# Fitting an antibody to a GreA/GreB family factor

An arginine projects from a strand of the target, and the antibody's CDR-H3 loop meets it with both backbone hydrogen bonds and nonpolar side chains. That target is a transcription elongation factor of the GreA/GreB family from Prosthecobacter.

Target sequence: MSKIHYYDRIRLRPLHTTESSEEDDLCIQIVYPQEADAVAGRISSEAPVGQAALHRKEGETITFNAQGQRMRMRIISIEKHGVTA

Starting antibody Fv: VH: QVQLVQSGAEVKKPGSSVKVSCKASGGYLFLQHISWVRQAPGQGLEWMGGINSLFGATNYAQKFQGRVTITADESTSTAYMELSSLRSEDTAVYYCARVQLDFSSSSPFLVIVMKIWGQGTTVTVSS VL: QSALTQPASVSASPGQSITISCTGTSSDVGRFYAVSWYQQHPGKAPKLLIFDFSKRPSGVSHRFSGSKSGNTASLTISGLQAEDEADYYCASRQANSPEVFGTGTKVTVL

Modelled complex:
């Protein structure tokens, strides 16, 4: 499996609740800081989740701090940048 | 399953403010993106802005910039939209919607999907 | 500014098929930004029908389908039924706004 690079679209599943489901999945892209738009899911590589996810693979668990809380998420899928056919 | 329940109808005078609440149940609001959409009588849907609770980030439609404030309270799983300096043309139904970002088969950007909507809050602005 | 234009109304008889167009004024719509479709019955919140041009969420009838050509997206309703009488909105992203709705189409079942 390939590692997460810039502009890849990634799906993360929170692991901190027994009621986690696909509805709780977080989809983001990791981008350079100047391109960040968190409302649209474009996350700076310098943000905690960006740092934690960059270069990781599908199936790995990442941990990061956000808004004063420690988050644990599993990388469910990675779609490499550029539109696939 | 996430549900969104909004506060009740409001009647306001011009120049005042309104704050509409949107309470999420059955989900984890901290990880949710909430958007606000309004609809004036007989008119179309109009996106006002949104908040991504995980990142504490907001984005507002240019038309409402300076008059709208969108916030979230993680401890109560509630998002808020406050619209100030009300005018008669702000008479509308105000909706909150849970946004889920998803992969696109045809775009390098994420697609924004508003799958779950609140019931709407009618705000009437009249003298 | 709205960048998504729809016909104001479309009508047809039960069992017929209709197609609603959604045309962006920016070349970025359809090329870079996906289109979603929402149905709204009077007095109710909108309901998602189609996302990413043609993907149907679970629980949405196969009578609804979506397609694209250039900067135009289309929603097709086949086998038109009385309950399909509603307003329909396309939606897409723009450079400075995560979501912009189209002008809306009223579907009337004759």
């Amino acid at each position: 499996m390939s590692k997460i690079h810039y502009y890849d679209r990634i799906r993360l599943r929170p692991l901190h609740t027994t009621e986690s489901s696909e509805e709780d999945d977080l989809c983001i892209q990791i981008v350079y800081p100047q391109e960040a738009d968190a409302v649209a899911g474009r996350i700076s590589s310098e943000a905690p989740v960006g740092q934690a996810a960059l270069h990781r693979k599908e199936g790995e668990t990442i941990t990061f701090n956000a808004q004063g809380q420690r988050m644990r998420m599993r990388i469910i899928s990675i779609e490499k940048h550029g539109v696939t056919a | 399953q996430v549900q969104l329940v909004q506060s009740g109808a409001e009647v306001k005078k011009p120049g005042s403010s309104v704050k509409v609440s949107c309470k999420a149940s059955g989900g984890y609001l901290f990880l949710q993106h909430i958007s606000w959409v309004r609809q004036a009588p007989g008119q179309g849907l109009e996106w006002m802005g949104g908040i991504n609770s995980l990142f504490g980030a907001t984005n507002y439609a240019q038309k409402f910039q300076g008059r709208v404030t969108i916030t979230a309270d993680e401890s109560t799983s509630t998002a808020y939209m406050e619209l100030s300096s009300l005018r008669s043309e702000d008479t509308a139904v105000y909706y909150c919607a849970r946004v889920q970002l998803d992969f696109s088969s045809s775009s390098p950007f994420l697609v924004i999907v508003m799958k779950i909507w609140g019931q709407g809050t009618t705000v009437t602005v009249s003298s | 500014q709205s960048a998504l234009t729809q016909p104001a109304s479309v009508s047809a008889s039960p069992g017929q098929s209709i197609t609603i167009s959604c045309t962006g004024t920016s070349s970025d719509v359809g090329r870079f930004y996906a289109v979603s479709w929402y149905q709204q019955h009077p007095g109710k919140a909108p309901k998602l029908l189609i996302f990413d041009f043609s993907k149907r969420p679970s629980g949405v009838s196969h009578r609804f389908s979506g397609s694209k050509s250039g900067n135009t997206a289309s929603l097709t309703i086949s086998g038109l039924q009385a309950e399909d009488e509603a307003d329909y909105y396309c939606a897409s992203r723009q450079a400075n706004s995560p979501e912009v709705f189209g002008t809306g189409t009223k579907v009337t079942v004759l």

Every structure and every gain or loss in binding here is computed, with no measurement behind it. Binder residues carry H: for the heavy chain or L: for the light, and target residues have no prefix. Numbering runs sequentially along each chain. Each mutant is built on and compared with the running best, initially the starting Fv, and its substitutions carry forward only if it ranks better.

## The loops around Val39 and Ala40

What happens on changing H:asparagine 59 to glutamine, H:leucine 101 to lysine, H:serine 105 to tyrosine and H:phenylalanine 109 to leucine? The originals lie against Val39, Ala40, the target's tail (lightly) and Arg42, respectively.

Prediction: The mutant ranks worse. H:Lys101 hydrogen-bonds to the backbone of Ala38 and Val39, but H:Leu109 leaves Arg42 and H:Pro108 loses its bond to Gln29. The losses may outweigh the gain.

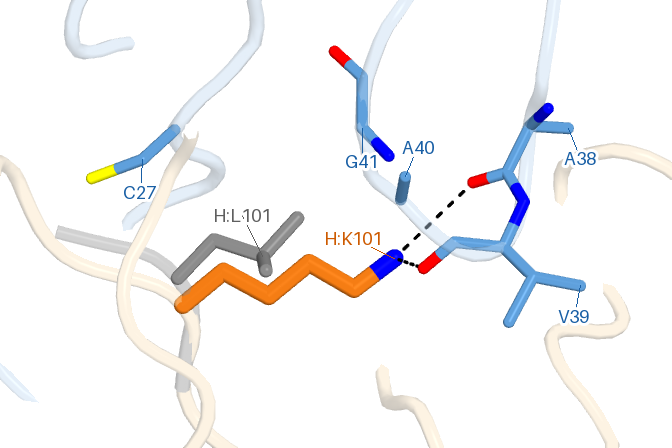
H:leucine 101 to lysine near Ala38, Val39 and Ala40, with the old side chain gray, the new orange and the target blue. These views use one predicted model apiece and draw its polar contacts as dashes; the text follows the consensus of the predictions, so the two can differ.

H:Tyr28 rests on His16, H:His33 bonds to the Val39 backbone, H:Pro108 bonds to Gln29, and L:Tyr33 has no lasting contact. How about H:tyrosine 28 to asparagine, H:histidine 33 to phenylalanine, H:proline 108 to threonine and L:tyrosine 33 to isoleucine?

Prediction: The modelled interface improves, making this the running best. H:Thr108 keeps the backbone bond to Gln29, while positions 28 and 33 of the heavy chain lose contact. The contacts do not explain the gain.

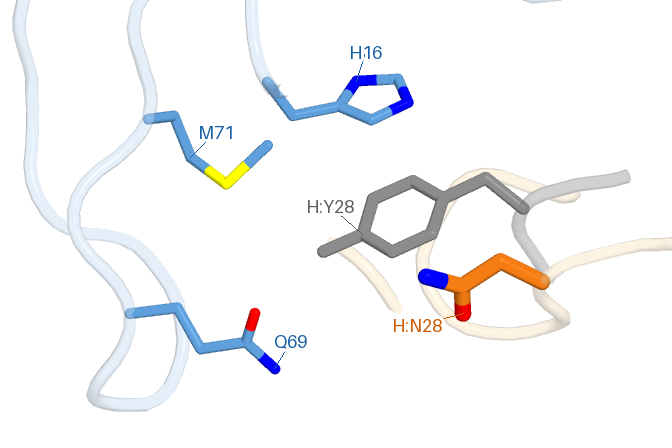
H:tyrosine 28 to asparagine, with His16, Gln69 and Met71.

Is there room for H:phenylalanine 30 to tyrosine, H:phenylalanine 33 to tryptophan, H:serine 53 to tyrosine and H:glycine 56 to leucine? H:Phe30 covers Ala66, Gln67, Gln69 and Met71; the others graze Val39 or Gln67.

Prediction: This set is expected to hurt. Packing grows at Val39 and Gln67, but H:Tyr30 hardly reaches its patch, perhaps displaced by the added bulk.

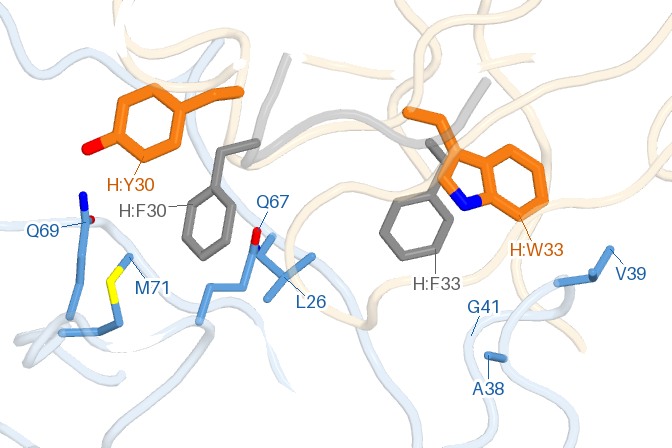
H:phenylalanine 30 to tyrosine and H:phenylalanine 33 to tryptophan, with Val39, Gln69 and Met71.

H:Phe55 meets Leu26, Ile43 and Val49, H:Leu101 touches Ala40, and H:Phe103 spans Arg9, Ile10, Arg11, Cys27 and Glu79. What follows from H:phenylalanine 55 to methionine, H:leucine 101 to tyrosine and H:phenylalanine 103 to arginine?

Prediction: The mutant ranks far worse, although H:Tyr101 adds hydrogen bonds. H:Arg103 pairs with Glu79 but gives up most of the ring's packing and brings positive charge near Arg11, a likely cost.

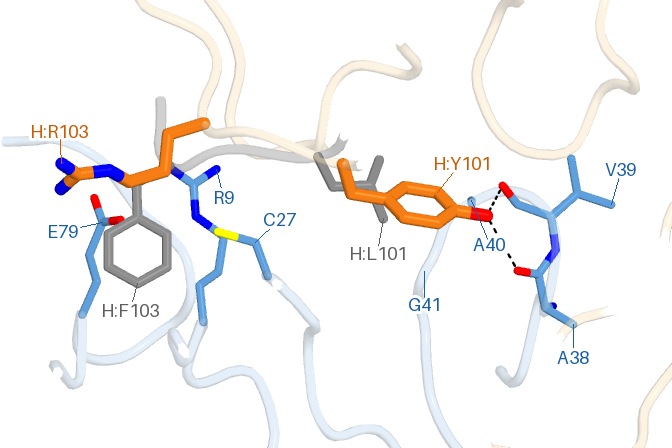
H:phenylalanine 103 to arginine and H:leucine 101 to tyrosine, with Arg9, Ala40 and Glu79.

What of H:asparagine 52 to isoleucine, H:leucine 101 to histidine, H:phenylalanine 109 to glutamate and L:alanine 95 to lysine? H:Asn52 skims Ala38, H:Leu101 touches Ala40, H:Phe109 leans on Arg42, and L:Ala95 has no steady partner.

Prediction: The combination is expected to help and becomes the running best. H:His101 fits against Cys27, Ala40 and Gly41, bonding to the target backbone, while H:Glu109 forms a salt bridge with Arg42. Either could contribute.

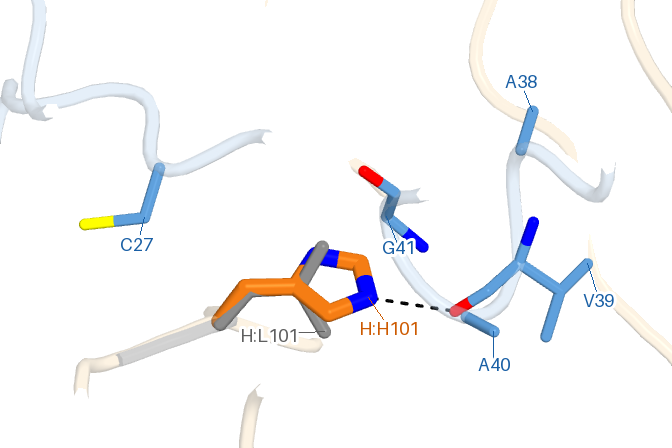
H:leucine 101 to histidine beside Cys27, Val39, Ala40 and Gly41.

## The heavy chain between Glu23 and Met71

H:Leu31 contacts Pro14 and Met71, H:Ile52 brushes Ala38, and H:Thr108 bonds to Arg9. Where do H:leucine 31 to phenylalanine, H:isoleucine 52 to phenylalanine and H:threonine 108 to asparagine lead?

Prediction: The rank is about level, so the running best stays. The rings reach Met73 and Leu26, but H:Phe30 loses Ala66 and Gln69, possibly an even trade.

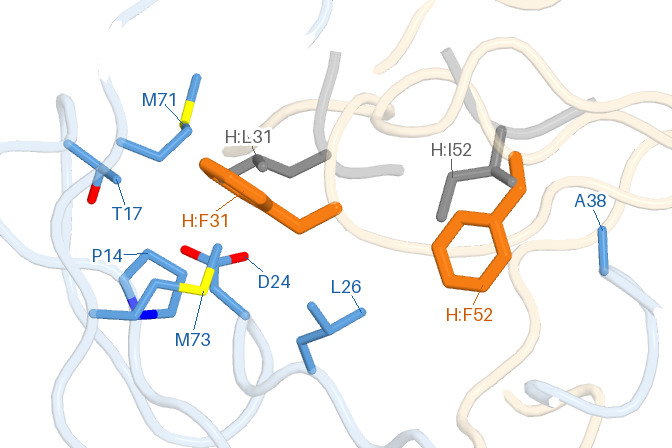
H:leucine 31 and H:isoleucine 52, each to phenylalanine, with Pro14, Leu26 and Met73.

How do H:phenylalanine 33 to isoleucine, H:glycine 56 to leucine, H:arginine 98 to threonine and H:serine 105 to proline fare? In order, the originals touch Val39, graze Gln67, bond to the Glu23 backbone and skim the tail.

Prediction: The modelled interface deteriorates. H:Leu56 settles on Gln67, but H:Thr98 makes no lasting contact. Removing an arginine from beside acidic Glu23 and Asp24 may be the cost.

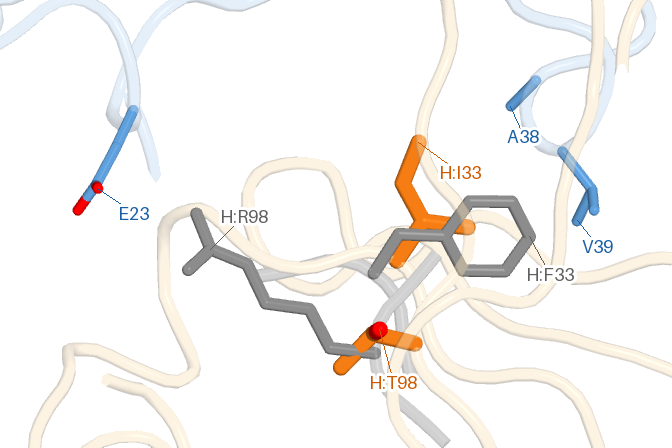
H:phenylalanine 33 to isoleucine and H:arginine 98 to threonine, with Glu23 and Val39.

H:Phe30 and H:Leu54 share Met71, while H:Phe33 and, faintly, H:Ile112 touch Val39. What comes of H:phenylalanine 30 to methionine, H:phenylalanine 33 to isoleucine, H:leucine 54 to methionine and H:isoleucine 112 to tyrosine?

Prediction: They are predicted to be damaging. H:Met54 finds Leu26, Phe64 and Met73, and H:Tyr112 covers Val39 and Ala40. Neither new methionine holds Met71, however, which may matter more.

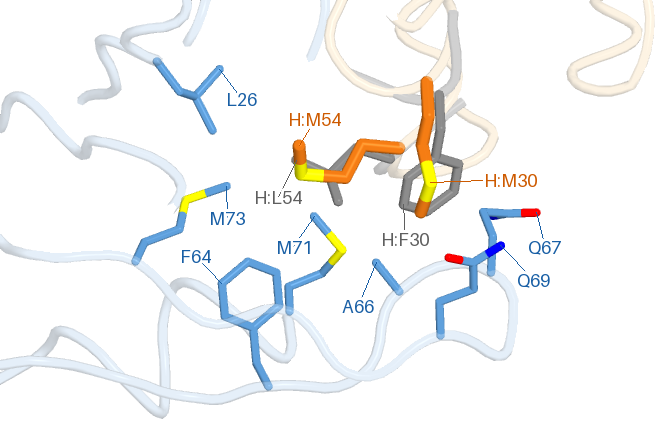
H:leucine 54 and H:phenylalanine 30, each to methionine, with Phe64, Ala66 and Met71.

## CDR-H3 along Arg9

What about H:phenylalanine 103 to proline, H:serine 105 to glutamate, H:threonine 108 to aspartate and H:glutamate 109 to phenylalanine? H:Phe103 and H:Thr108 engage Arg9, H:Ser105 grazes the tail, and H:Glu109 pairs with Arg42.

Prediction: The set is predicted to be tolerated, without a gain. H:Pro103 retains Arg9, Cys27 and Glu79, suggesting a small nonpolar ring suffices. New backbone bonds to Arg9 may offset the lost salt bridge.

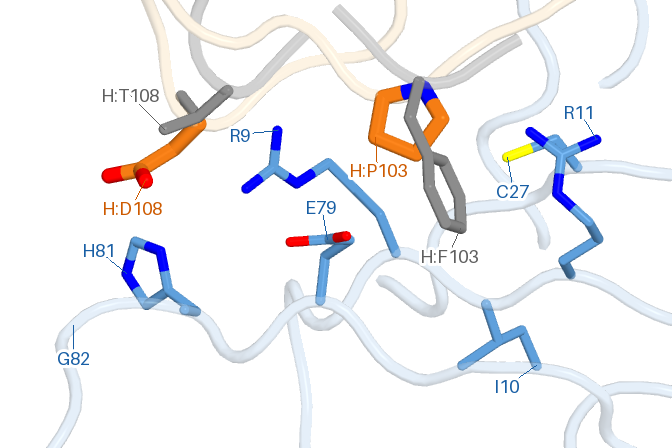
H:phenylalanine 103 to proline and H:threonine 108 to aspartate, with Arg9, Cys27 and His81.

H:Phe30 covers the Met71 patch, H:His101 rests on Ala40, and H:Phe103 and H:Thr108 meet Arg9. What results from H:phenylalanine 30 to histidine, H:histidine 101 to leucine, H:phenylalanine 103 to asparagine and H:threonine 108 to glutamate?

Prediction: The modelled interface deteriorates sharply. H:His30 disengages, H:Leu101 lacks the histidine's hydrogen bonds, and H:Asn103 makes only glancing contact. Polar replacements probably suit both phenylalanine sites poorly.

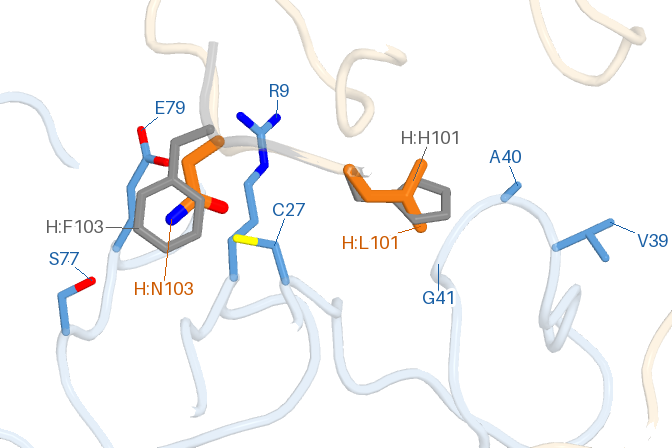
H:phenylalanine 103 to asparagine and H:histidine 101 to leucine, with Arg9, Cys27 and Ala40.

How does the interface take H:phenylalanine 33 to lysine, H:asparagine 59 to glutamine, H:serine 104 to threonine and H:leucine 110 to valine? H:Phe33 and H:Asn59 touch Val39, H:Ser104 skims Glu79, and H:Leu110 sits among Arg9, Cys27, Ile28 and Gly41.

Prediction: This mutant ranks far worse. H:Thr104 gains a backbone bond to Arg9, but H:Val110 seems too short to fill the leucine's place, and charged H:Lys33 scarcely meets nonpolar Val39.

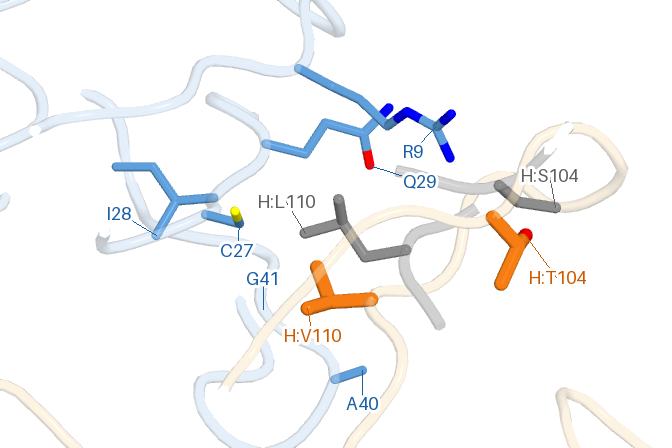
H:leucine 110 to valine and H:serine 104 to threonine, with Arg9, Cys27 and Gly41.

## The light-chain edge and the heavy-chain loops

H:Asn28 brushes His16, H:Gln100 bonds to Glu23, H:Thr108 meets Arg9 and Gly82, and L:Arg93 touches Ala40 near Arg42. What happens with H:asparagine 28 to glycine, H:glutamine 100 to arginine, H:threonine 108 to valine and L:arginine 93 to tyrosine?

Prediction: Together they are expected to hurt. L:Tyr93 keeps Ala40 without the like charge, but H:Arg100 may introduce fresh repulsion at Arg11, and H:Val108 loses Gly82.

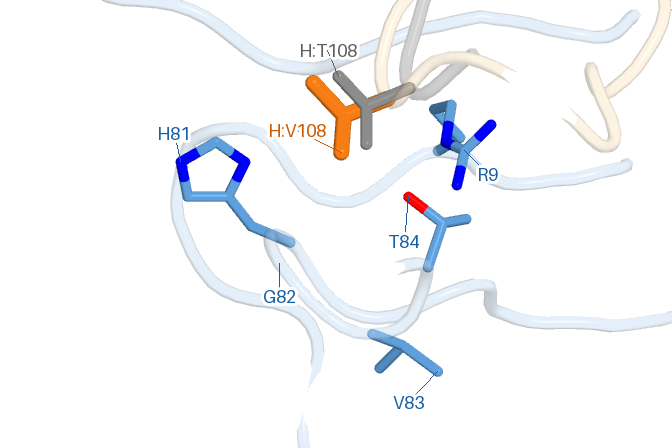
H:threonine 108 to valine near Arg9, His81 and Gly82.

And H:phenylalanine 30 to tyrosine, H:serine 105 to aspartate and L:arginine 93 to serine? The originals cover the Met71 patch, graze the tail and touch Ala40, respectively.

Prediction: The result ranks worse. H:Tyr30 trades packing against Ala66 for a bond to its backbone, and the other two have no steady contact. Burying a hydroxyl could be costly, though its effect is not isolated.

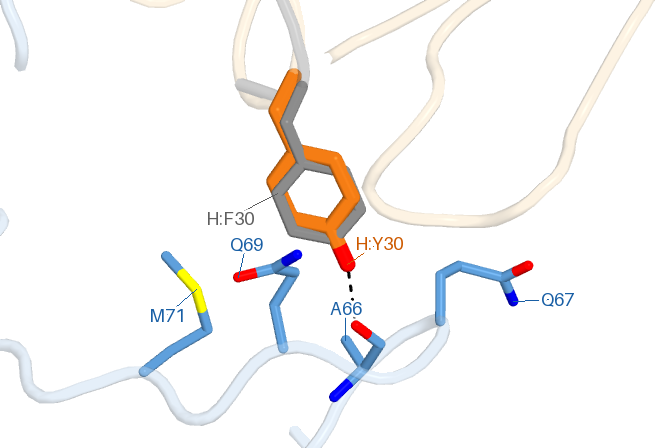
H:phenylalanine 30 to tyrosine, with Ala66, Gln67, Gln69 and Met71.

H:Leu54 touches Met71, H:Phe103 and H:Thr108 engage Arg9, and L:Asn96 bonds to Arg42. What do H:leucine 54 to isoleucine, H:phenylalanine 103 to proline, H:threonine 108 to aspartate and L:asparagine 96 to lysine bring?

Prediction: The rank hardly moves. H:Ile54 adds Leu26, Phe64 and Ala66, and H:Asp108 pairs with Arg9, but lost bonds to Arg42, Glu23 and Gly41 may cancel those gains.

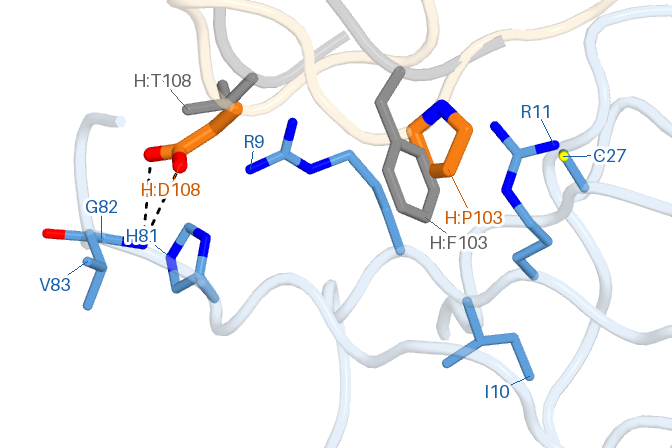
H:phenylalanine 103 to proline and H:threonine 108 to aspartate, with Arg9, Arg11 and Gly82.

What if H:leucine 54 to isoleucine and H:phenylalanine 103 to proline come instead with L:arginine 93 to threonine? The old side chains lie on Met71, the Arg9 patch and Ala40.

Prediction: This is predicted to be advantageous and becomes the running best. H:Ile54 covers Phe64, Ala66 and Met71, H:Phe33 gains Leu26 and Gly41, and L:Thr93 stays off the target. Broader packing and less repulsion at Arg42 may cooperate, though removing L:Arg93 is not enough in other combinations.

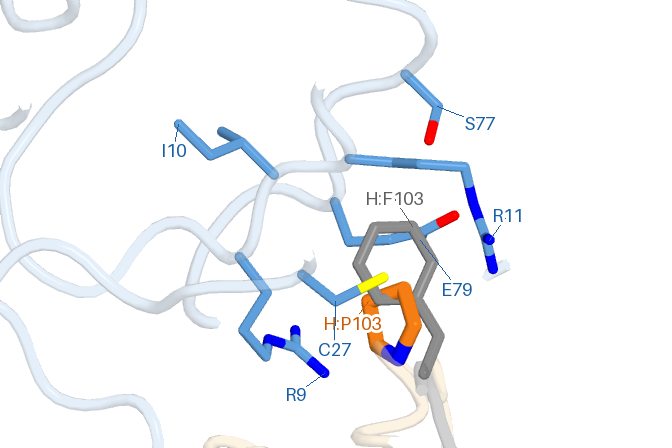
H:phenylalanine 103 to proline beside Arg9, Cys27 and Glu79.

## The surface from Asp37 to Gly41

H:Asn59 touches Val39, H:His101 bonds to Ala40, H:Ser105 skims Arg9, and H:Leu110 contacts Arg9, Ile28, Gln29 and Gly41. How about H:asparagine 59 to arginine, H:histidine 101 to serine, H:serine 105 to phenylalanine and H:leucine 110 to phenylalanine?

Prediction: The modelled interface deteriorates despite a salt bridge from H:Arg59 to Asp37. H:Ser101 loses the Ala40 bond and H:Phe110 rests only on Ala40, suggesting that the leucine's site depends on shape as well as hydrophobicity.

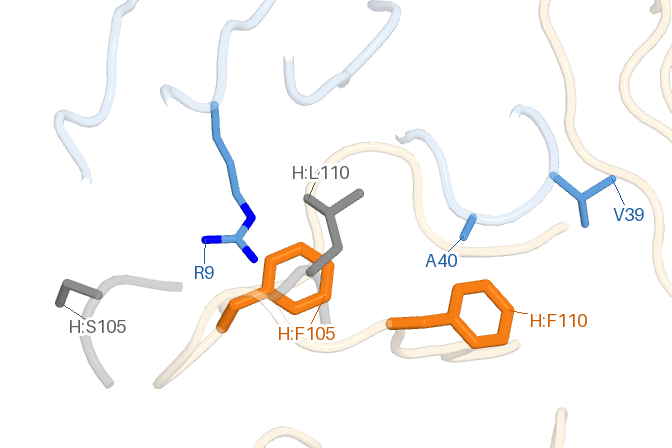
H:leucine 110 and H:serine 105, each to phenylalanine, near Arg9 and Ala40, with the old binder overlaid on the new pose.

What follows from H:glycine 50 to glutamine, H:isoleucine 54 to leucine, H:proline 103 to threonine and L:proline 98 to valine? In order, the originals graze Val39, cover Phe64, meet the Arg9 patch and brush Asp37.

Prediction: These are expected to hurt greatly. H:Gln50 bonds to the Val39 backbone, but its neighbours lose packing at Ala38, Ala40 and Gly41, possibly through crowding. H:Leu54 also leaves Phe64, and H:Thr103 leaves Glu79.

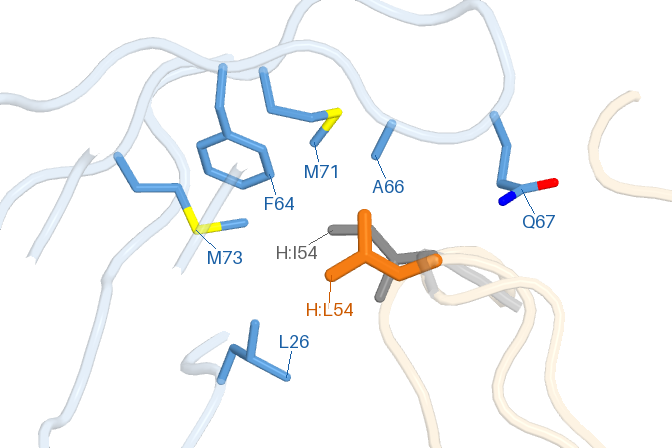
H:isoleucine 54 to leucine, with Leu26, Phe64, Ala66 and Met71.

## The whole interface

The overall best is the mutant that brings in H:Ile54, H:Pro103 and L:Thr93. It inherits H:Asn28, H:Phe33, H:Ile52, H:His101, H:Thr108, H:Glu109, L:Ile33 and L:Lys95. It ranks far better than the start, and its interface is predicted with confidence.

Final sequence: VH: QVQLVQSGAEVKKPGSSVKVSCKASGGNLFLQFISWVRQAPGQGLEWMGGIISIFGATNYAQKFQGRVTITADESTSTAYMELSSLRSEDTAVYYCARVQHDPSSSSTELVIVMKIWGQGTTVTVSS VL: QSALTQPASVSASPGQSITISCTGTSSDVGRFIAVSWYQQHPGKAPKLLIFDFSKRPSGVSHRFSGSKSGNTASLTISGLQAEDEADYYCASTQKNSPEVFGTGTKVTVL

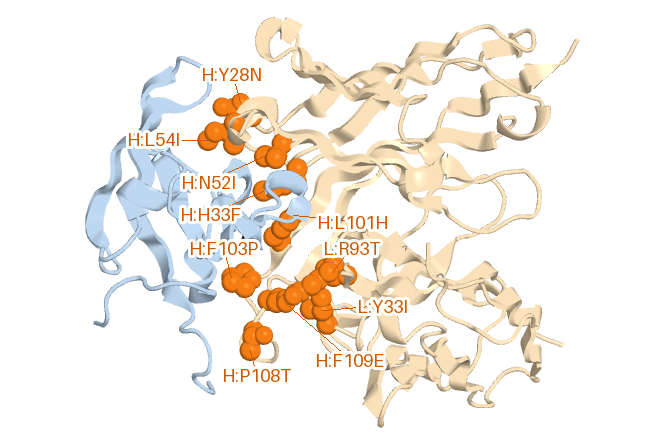
The final complex, with the target pale blue, the binder pale orange and side chains that differ from the start as orange spheres.

So what does this target want? Because substitutions come in groups, preferences at single positions are inferences. The predictions favor nonpolar cover: H:Phe30 and H:Ile54 around Ala66 and Met71, H:Phe33 and H:Ile52 on Val39, and H:Phe55 among Leu26, Ile28, Ile43 and Val49.

In CDR-H3 they favor proline or phenylalanine at H:103, leucine at H:110, histidine at H:101 bonding to the target backbone, and arginine at H:98 beside Glu23. The loop's own backbone supplies hydrogen bonds to Arg9 and Gln29, and H:108 accepts several small polar side chains.

They disfavor polar replacements at H:30 and H:103, positive charge near Arg11, a shorter or bulkier residue at H:110, and a new hydrogen bond or salt bridge that comes at the expense of this packing.